# Substitutions in a nanobody against an HPt domain-containing protein

The target was an HPt domain-containing protein from Candidatus Brocadiales.

Target sequence: MKANSNDIANYSEEKAQEENMVFDKNEALEIIEDDEEFLKELAEIFINDAPEQMSEIKEAVYSRNSKDLTSSAHKLKGAVACFGEKAAFKATWKLEIMGRENRLDDVEETYEVLVREAERLVNALREFVRN

Starting nanobody: QVQLQESGGGLVQAGGSLRLSCAASGSSEFFFLMGWYRQAPGKQRELVAHSFFFGVTRYADSVKGRFTISRDNAKNTVYLQMNSLKPEDTAVYYCNAGSRDPPGRRYDYWGQGTQVTVSS

In silico complex, binder last:
Amino acid sequence: MKANSNDIANYSEEKAQEENMVFDKNEALEIIEDDEEFLKELAEIFINDAPEQMSEIKEAVYSRNSKDLTSSAHKLKGAVACFGEKAAFKATWKLEIMGRENRLDDVEETYEVLVREAERLVNALREFVRN
Amino acid sequence: QVQLQESGGGLVQAGGSLRLSCAASGSSEFFFLMGWYRQAPGKQRELVAHSFFFGVTRYADSVKGRFTISRDNAKNTVYLQMNSLKPEDTAVYYCNAGSRDPPGRRYDYWGQGTQVTVSS
Repeated sequence: MKANSNDIANYSEEKAQEENMVFDKNEALEIIEDDEEFLKELAEIFINDAPEQMSEIKEAVYSRNSKDLTSSAHKLKGAVACFGEKAAFKATWKLEIMGRENRLDDVEETYEVLVREAERLVNALREFVRN
Repeated sequence: QVQLQESGGGLVQAGGSLRLSCAASGSSEFFFLMGWYRQAPGKQRELVAHSFFFGVTRYADSVKGRFTISRDNAKNTVYLQMNSLKPEDTAVYYCNAGSRDPPGRRYDYWGQGTQVTVSS
């Protein structure tokens, strides 16, 4: 069964909406004077660095090390900030605050949100770089 | 409130060097982007250099190889080392910083500018 043109259009708009929920391309381009090739370069650097940064946060969360959580979350917050104020940025910022205030009771719940949203951001940036 | 304070401008002969500094103060401790722009008389303001929080830098073609941007995140300070200066580099240089602290929107801050004059 072939999708009709209306189904194809809805799929494309739904994918574009999903990508905008995790990556604010238009704002990112505005910040860097519409230099799309440079934005792809920034995206590639983040994609390559993200596993190490997430590993540092994971270590801090499971060891309940509030100082390490603060510093590792602050680093990731800086790295994602140019891609928009979306769920990954908000989750990372919340983890930084939790570390700074040494209020770690619910830290794993916020960490799981970050894991999910960071993966979504990385996937959206991979698609952006490929195009 | 965030305030950006530039320093290091002045008069220098062609071929000389200057180092600009810009210190950020105020409630925001986080700047994902700091940079320098310049505006010469009768021209539009133009990008000189950007420094992103995670160490990536970008330069205007006209200054590549001569200017170096660096930042000290602990001091919320950005620097512009300007070497091999030319009369064409004469301009008011403005510090610029981007923040998302507090959450909710992007904040774009500008300094008052510092004059750089390069004599032939």

All structures and binding outcomes described here were predicted by computation, and none was measured experimentally.

## Leu33 to Val and Phe52 to Arg

Changing the binder's Leu33 to Val in CDR1 and Phe52 to Arg in CDR2 gave a mutant that ranked far lower than the start. Leu33 had only grazed target Ile31, whereas Phe52 had packed against target Ile32, Phe38, Leu42 and Cys82. A charged arginine probably suited that hydrophobic patch poorly, but the mutant could not be placed reliably, so its contacts remained unknown.

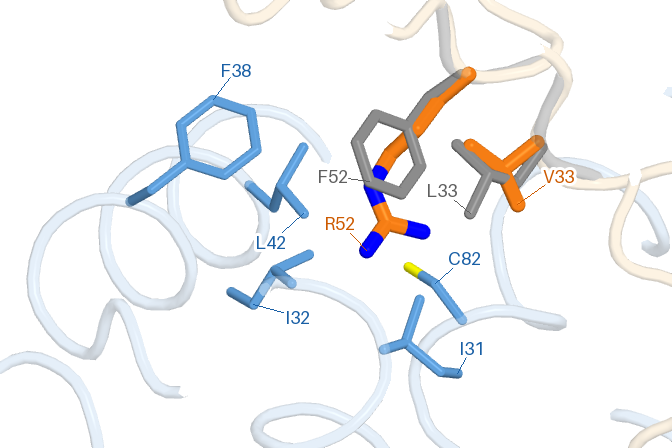
Phe52 to Arg and Leu33 to Val, overlaid on the earlier pose near target Ile31, Phe38 and Leu42, with old side chains gray, new ones orange and target residues blue. These views use one predicted model apiece and draw its polar contacts as dashes; the discussion ignores those that don't recur across predictions.

## Phe30 to Leu and Gly104 to Asn

Phe30 to Leu in CDR1 and Gly104 to Asn in CDR3 left the ranking about level with the start and were not kept. Phe30 had rested on target His74, Lys77, Gly78 and Ala81, while the smaller leucine reached only His74. Asn104 lost glycine's backbone hydrogen bond to target Glu85. New packing by binder Phe53 against target Leu42, Phe46 and Ala79 may have compensated.

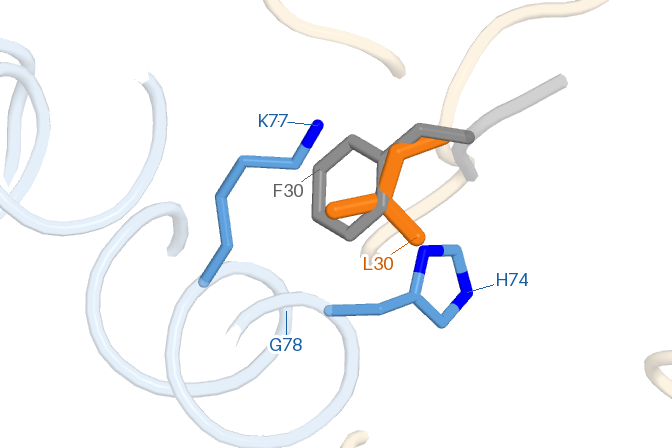
Phe30 to Leu near target His74, Lys77 and Gly78, with the old binder overlaid on the new pose.

## Phe52 to Leu and Arg58 to Ser

With Phe52 to Leu and Arg58 to Ser, both in CDR2, the design ranked lower than the start. Leu52 retained only target Phe38 from the hydrophobic patch. Arg58 had formed a salt bridge with target Asp35 and a hydrogen bond to the target's Ile32 backbone, and the short, neutral serine made neither. Either loss could have mattered.

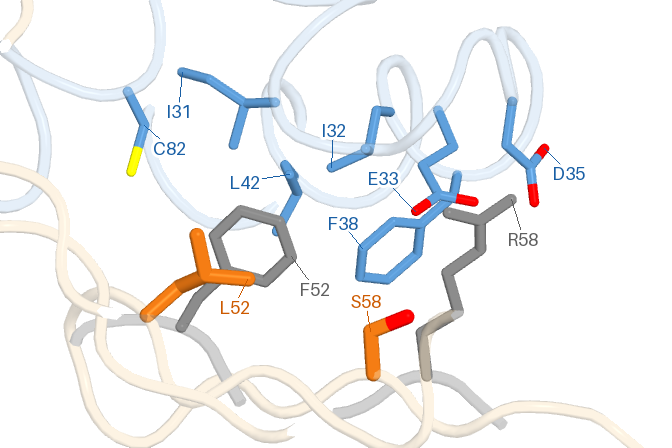
Phe52 to Leu and Arg58 to Ser beside target Ile32, Asp35 and Phe38.

## Phe30 to Trp, Phe32 to His, Phe53 to Leu and Arg58 to His

A mutant combining Phe30 to Trp and Phe32 to His in CDR1 with Phe53 to Leu and Arg58 to His in CDR2 ranked far below the start. Phe32 had packed against target Ile31, Ala81 and Cys82, but the more polar histidine hydrogen-bonded to the target backbone at His74 and Gly78. Trp30 and Leu53 stayed on that same helix. His58 lacked the salt bridge to target Asp35, and binder Arg100 lost its hold on target Ala81. No single cause could be isolated.

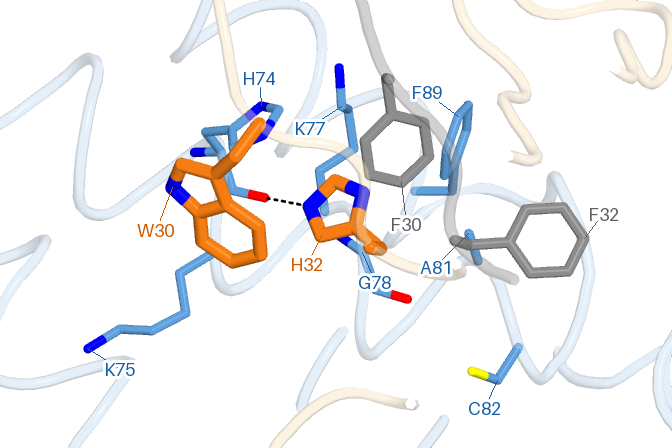
Phe32 to His and Phe30 to Trp near target His74, Gly78 and Ala81.

## Arg100 to Leu and Arg106 to Phe

The CDR3 substitutions Arg100 to Leu and Arg106 to Phe together ranked far lower than the start. Both arginines had formed salt bridges with target Glu27. Arg106 had also paired with target Glu30, and Arg100 had hydrogen-bonded to the target's Ala81 backbone. The hydrophobic replacements kept only some packing, suggesting that this acidic stretch favored positive partners.

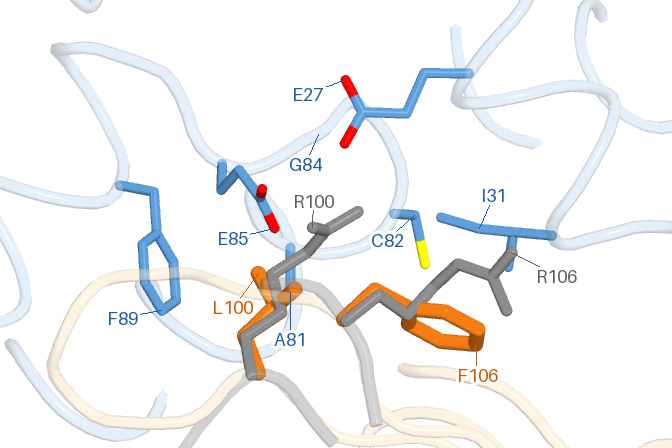
Arg100 to Leu and Arg106 to Phe near target Glu27, Ile31 and Phe89.

## Phe32 to Ile, Phe54 to Ile, Arg58 to Tyr and Arg100 to Met

Spread across the CDRs, Phe32 to Ile, Phe54 to Ile, Arg58 to Tyr and Arg100 to Met sent the ranking far below the start. Ile32 kept only target Ala81, and Ile54 lost phenylalanine's packing against target Leu42, Ile45 and Cys82. Tyr58 offered target Asp35 a hydrogen bond in place of a salt bridge, while Met100 retained only target Phe89. Reduced packing and lost charge pairing probably both contributed.

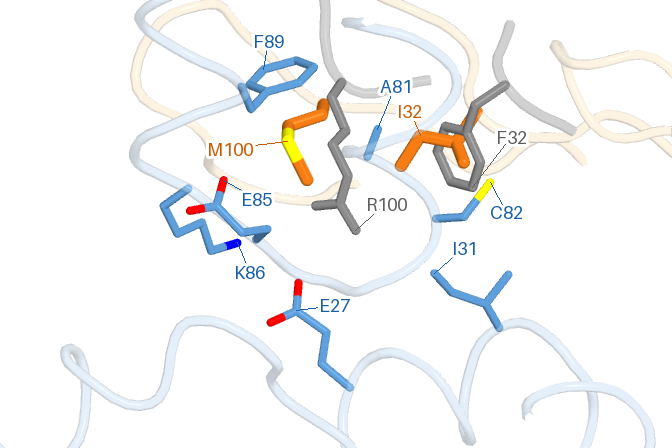
Arg100 to Met and Phe32 to Ile near target Glu27, Ala81 and Phe89.

## Phe53 to Asn and Arg100 to Lys

Pairing Phe53 to Asn with Arg100 to Lys produced a far lower rank than the start. Asn53 kept target Gly78 but lost Lys75. Lys100 preserved the bonds to target Glu27 and Ala81, yet its CDR3 neighbors changed: Arg106 lost its salt bridges, and Asp101 gained bonds to target Lys77 and Trp93 while approaching the like-charged Glu96. Conserving the charge may not have conserved the loop's arrangement.

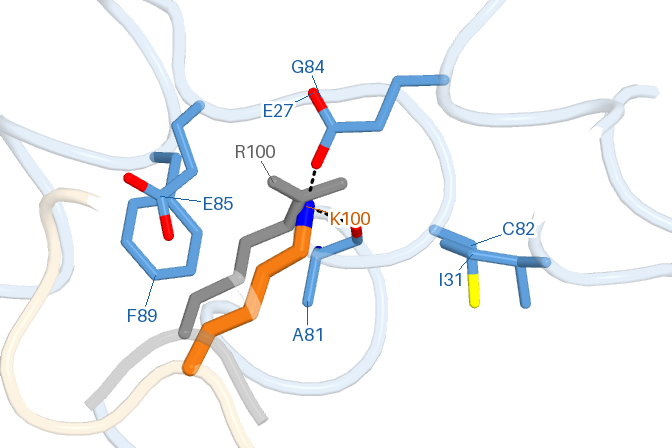
Arg100 to Lys beside target Glu27, Ala81 and Phe89.

## Phe30 to Trp and Pro102 to Glu

The mutant carrying Phe30 to Trp in CDR1 and Pro102 to Glu in CDR3 ranked higher than the start and became the best design so far. The larger ring gave up target Ala81 but reached the aromatic Phe89 and Trp93. Glu102 also lay against target Trp93, where proline had made no lasting contact, and binder Phe53 gained target Leu42 and Phe46. Broader coverage of aromatic surface plausibly helped, though neither substitution was tested alone.

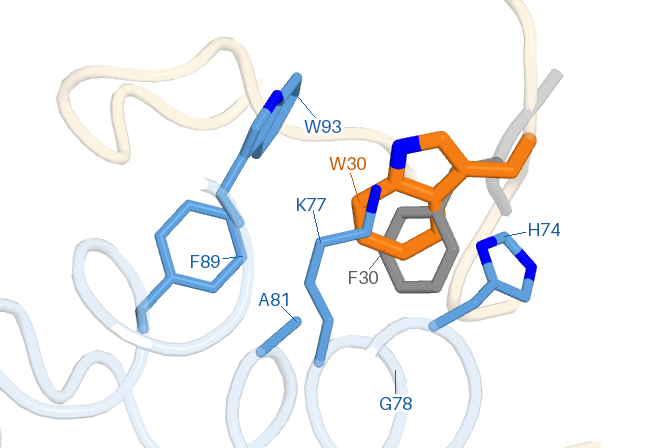
Phe30 to Trp near target His74, Phe89 and Trp93.

## Trp30 to Val and Phe53 to Trp

Trp30 to Val with Phe53 to Trp ranked far lower than the best design so far. Valine touched only target His74, apparently too short to span to Phe89 and Trp93. Phe53 had nestled among target Leu42, Phe46, Ala79, Cys82 and Phe83. The bulkier tryptophan sat on Gly78 and Ala79 instead, hydrogen-bonding to the target's Lys75 backbone.

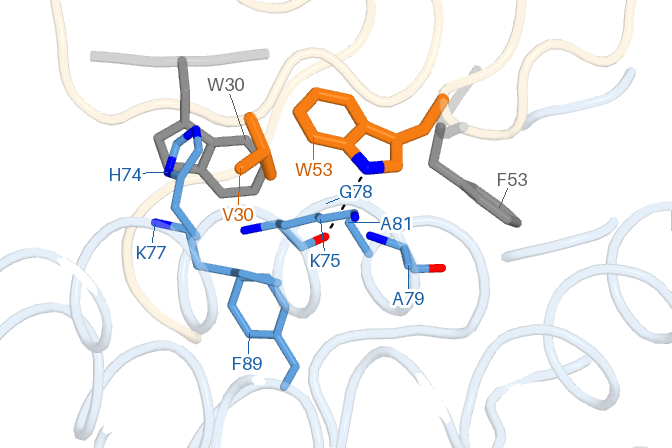
Phe53 to Trp and Trp30 to Val near target His74, Lys75 and Gly78.

## Phe32 to Leu and Arg58 to Asn

After Phe32 to Leu and Arg58 to Asn, the mutant ranked far below the best design so far. Leu32 kept target Gly78 but lost Ile31, Ala81 and Cys82, suggesting that hydrophobicity alone could not replace the ring. Asn58 lost the bonds to target Ile32 and Asp35, and binder Trp30 parted from target Phe89 and Trp93.

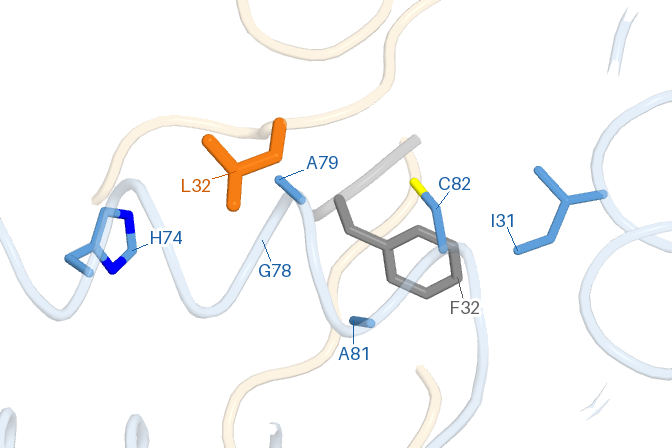
Phe32 to Leu near target Ile31, Gly78 and Cys82.

## Phe52 to Tyr and Asp101 to Asn

Introducing Phe52 to Tyr in CDR2 and Asp101 to Asn in CDR3 lowered the rank relative to the best design so far. Tyrosine kept the packing against target Ile32, Phe38 and Leu42. Asp101 had only brushed the target, whereas Asn101 made backbone hydrogen bonds to target Lys77 and Trp93. The cost may have come from a hydroxyl in a nonpolar patch, or from binder Trp30 losing target Phe89 and Trp93.

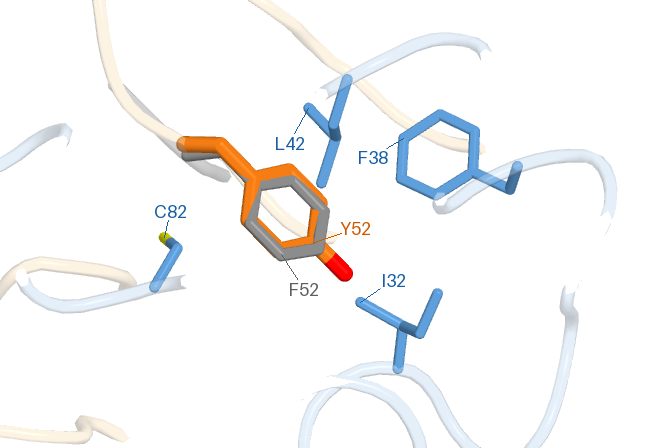
Phe52 to Tyr beside target Ile32, Phe38 and Leu42.

## Arg58 to Met and Gly104 to Ser

Arg58 to Met and Gly104 to Ser yielded a mutant ranking far lower than the best design so far. Methionine lay against target Asp35 and Phe38 but could not form a salt bridge. The backbone hydrogen bond from binder position 104 moved from target Lys86 to Glu85, and binder Trp30 lost target Lys77, Phe89 and Trp93. The penalty may therefore have extended beyond the missing charge.

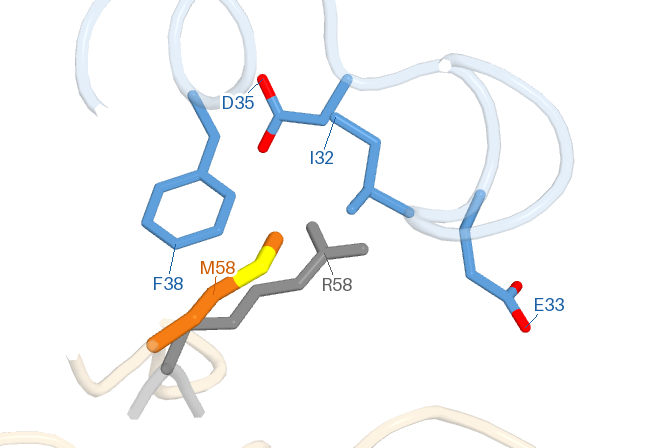
Arg58 to Met beside target Ile32, Asp35 and Phe38.

## Gly98 to Gln and Pro103 to Asp

With Gly98 to Gln and Pro103 to Asp in CDR3, the mutant ranked higher than the best design so far and replaced it. Gln98 gained a glancing contact with target Ile31, and Asp103, like proline, only skimmed target Lys86 and Lys90. A negative charge near those lysines may have helped, and binder Phe52 regained target Cys82, but the contacts did not clearly explain the gain.

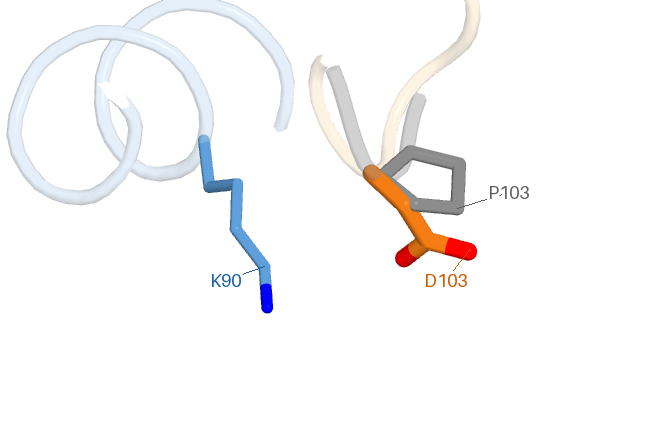
Pro103 to Asp near target Lys90.

## Ser28 to Ile, Trp30 to Phe, Gln98 to Asp and Glu102 to Pro

Together, Ser28 to Ile, Trp30 to Phe, Gln98 to Asp and Glu102 to Pro ranked about even with the best design so far and were not carried forward. In CDR1, position 28 still made no lasting contact, while Phe30 reached target Phe89 and Trp93 as tryptophan had. Asp98 still grazed target Ile31, and Pro102 kept target Trp93. Either aromatic ring seemed adequate at position 30 in this background.

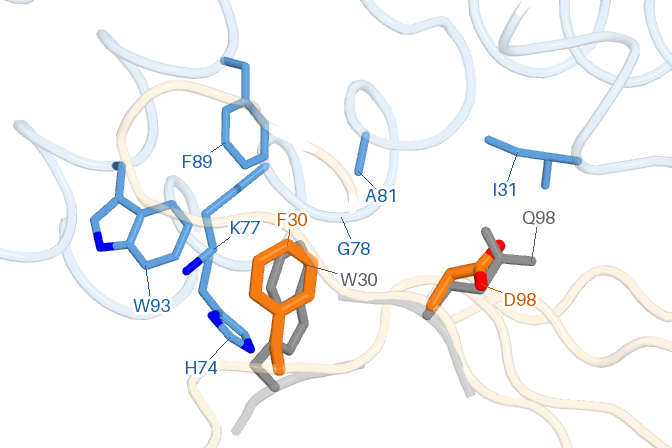
Trp30 to Phe and Gln98 to Asp near target Ile31, Phe89 and Trp93.

## Ser28 to Ile, Phe53 to Glu, Phe54 to Thr and Arg58 to Lys

The combination of Ser28 to Ile, Phe53 to Glu, Phe54 to Thr and Arg58 to Lys ranked higher than the best design so far and was kept. Phe53 had by then packed only against target His74, and glutamate added a hydrogen bond to it. Thr54 retained target Ala79 but lost Leu42 and Cys82. Lys58 preserved the salt bridge with target Asp35 without the bond to Ile32, and Ile28 made no lasting contact. The new hydrogen bond may have helped, but individual effects could not be separated.

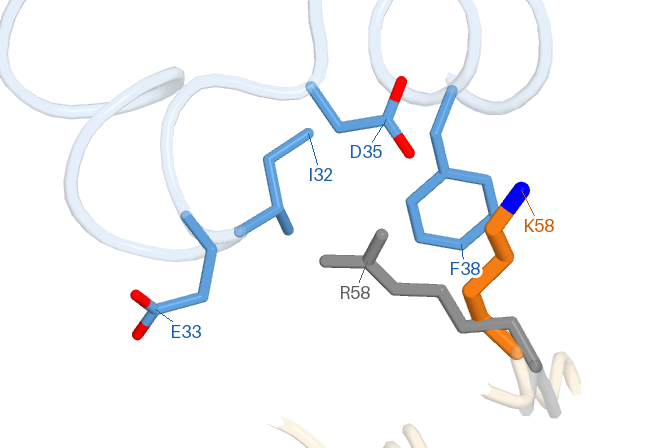
Arg58 to Lys beside target Asp35 and Phe38.

## The resulting design

That last mutant was the best overall and ranked far higher than the start, with a confidently predicted interface. It carried Ser28 to Ile, Phe30 to Trp, Phe53 to Glu, Phe54 to Thr, Arg58 to Lys, Gly98 to Gln, Pro102 to Glu and Pro103 to Asp.

Final sequence: QVQLQESGGGLVQAGGSLRLSCAASGSIEWFFLMGWYRQAPGKQRELVAHSFETGVTKYADSVKGRFTISRDNAKNTVYLQMNSLKPEDTAVYYCNAQSRDEDGRRYDYWGQGTQVTVSS

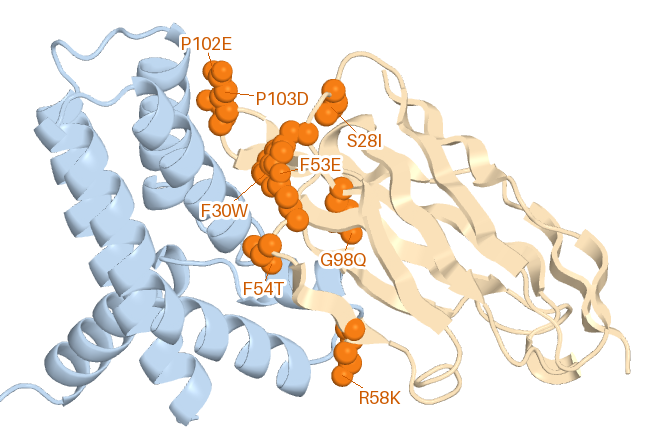
The final complex, with the target pale blue, the binder pale orange and side chains that differ from the start as orange spheres.

## What the predictions favored

The predictions favored aromatic binder residues on the target's helices: Trp or Phe at position 30 reaching Phe89 and Trp93, Phe32 against Ile31, Ala81 and Cys82, and Phe52 against Phe38 and Leu42. They also favored positive charges facing the target's acids, with Arg or Lys at position 58 for Asp35, Arg100 for Glu27, and Arg106 for Glu27 and Glu30. Binder positions 53 and 54 accepted Glu and Thr, and position 103 accepted Asp.

Because substitutions always came in groups, these preferences were inferred. The changes to avoid were replacing the binder's Phe32, Phe52 or Arg100, or removing the positive charge at 58 or 106, since every mutant that did so ranked lower.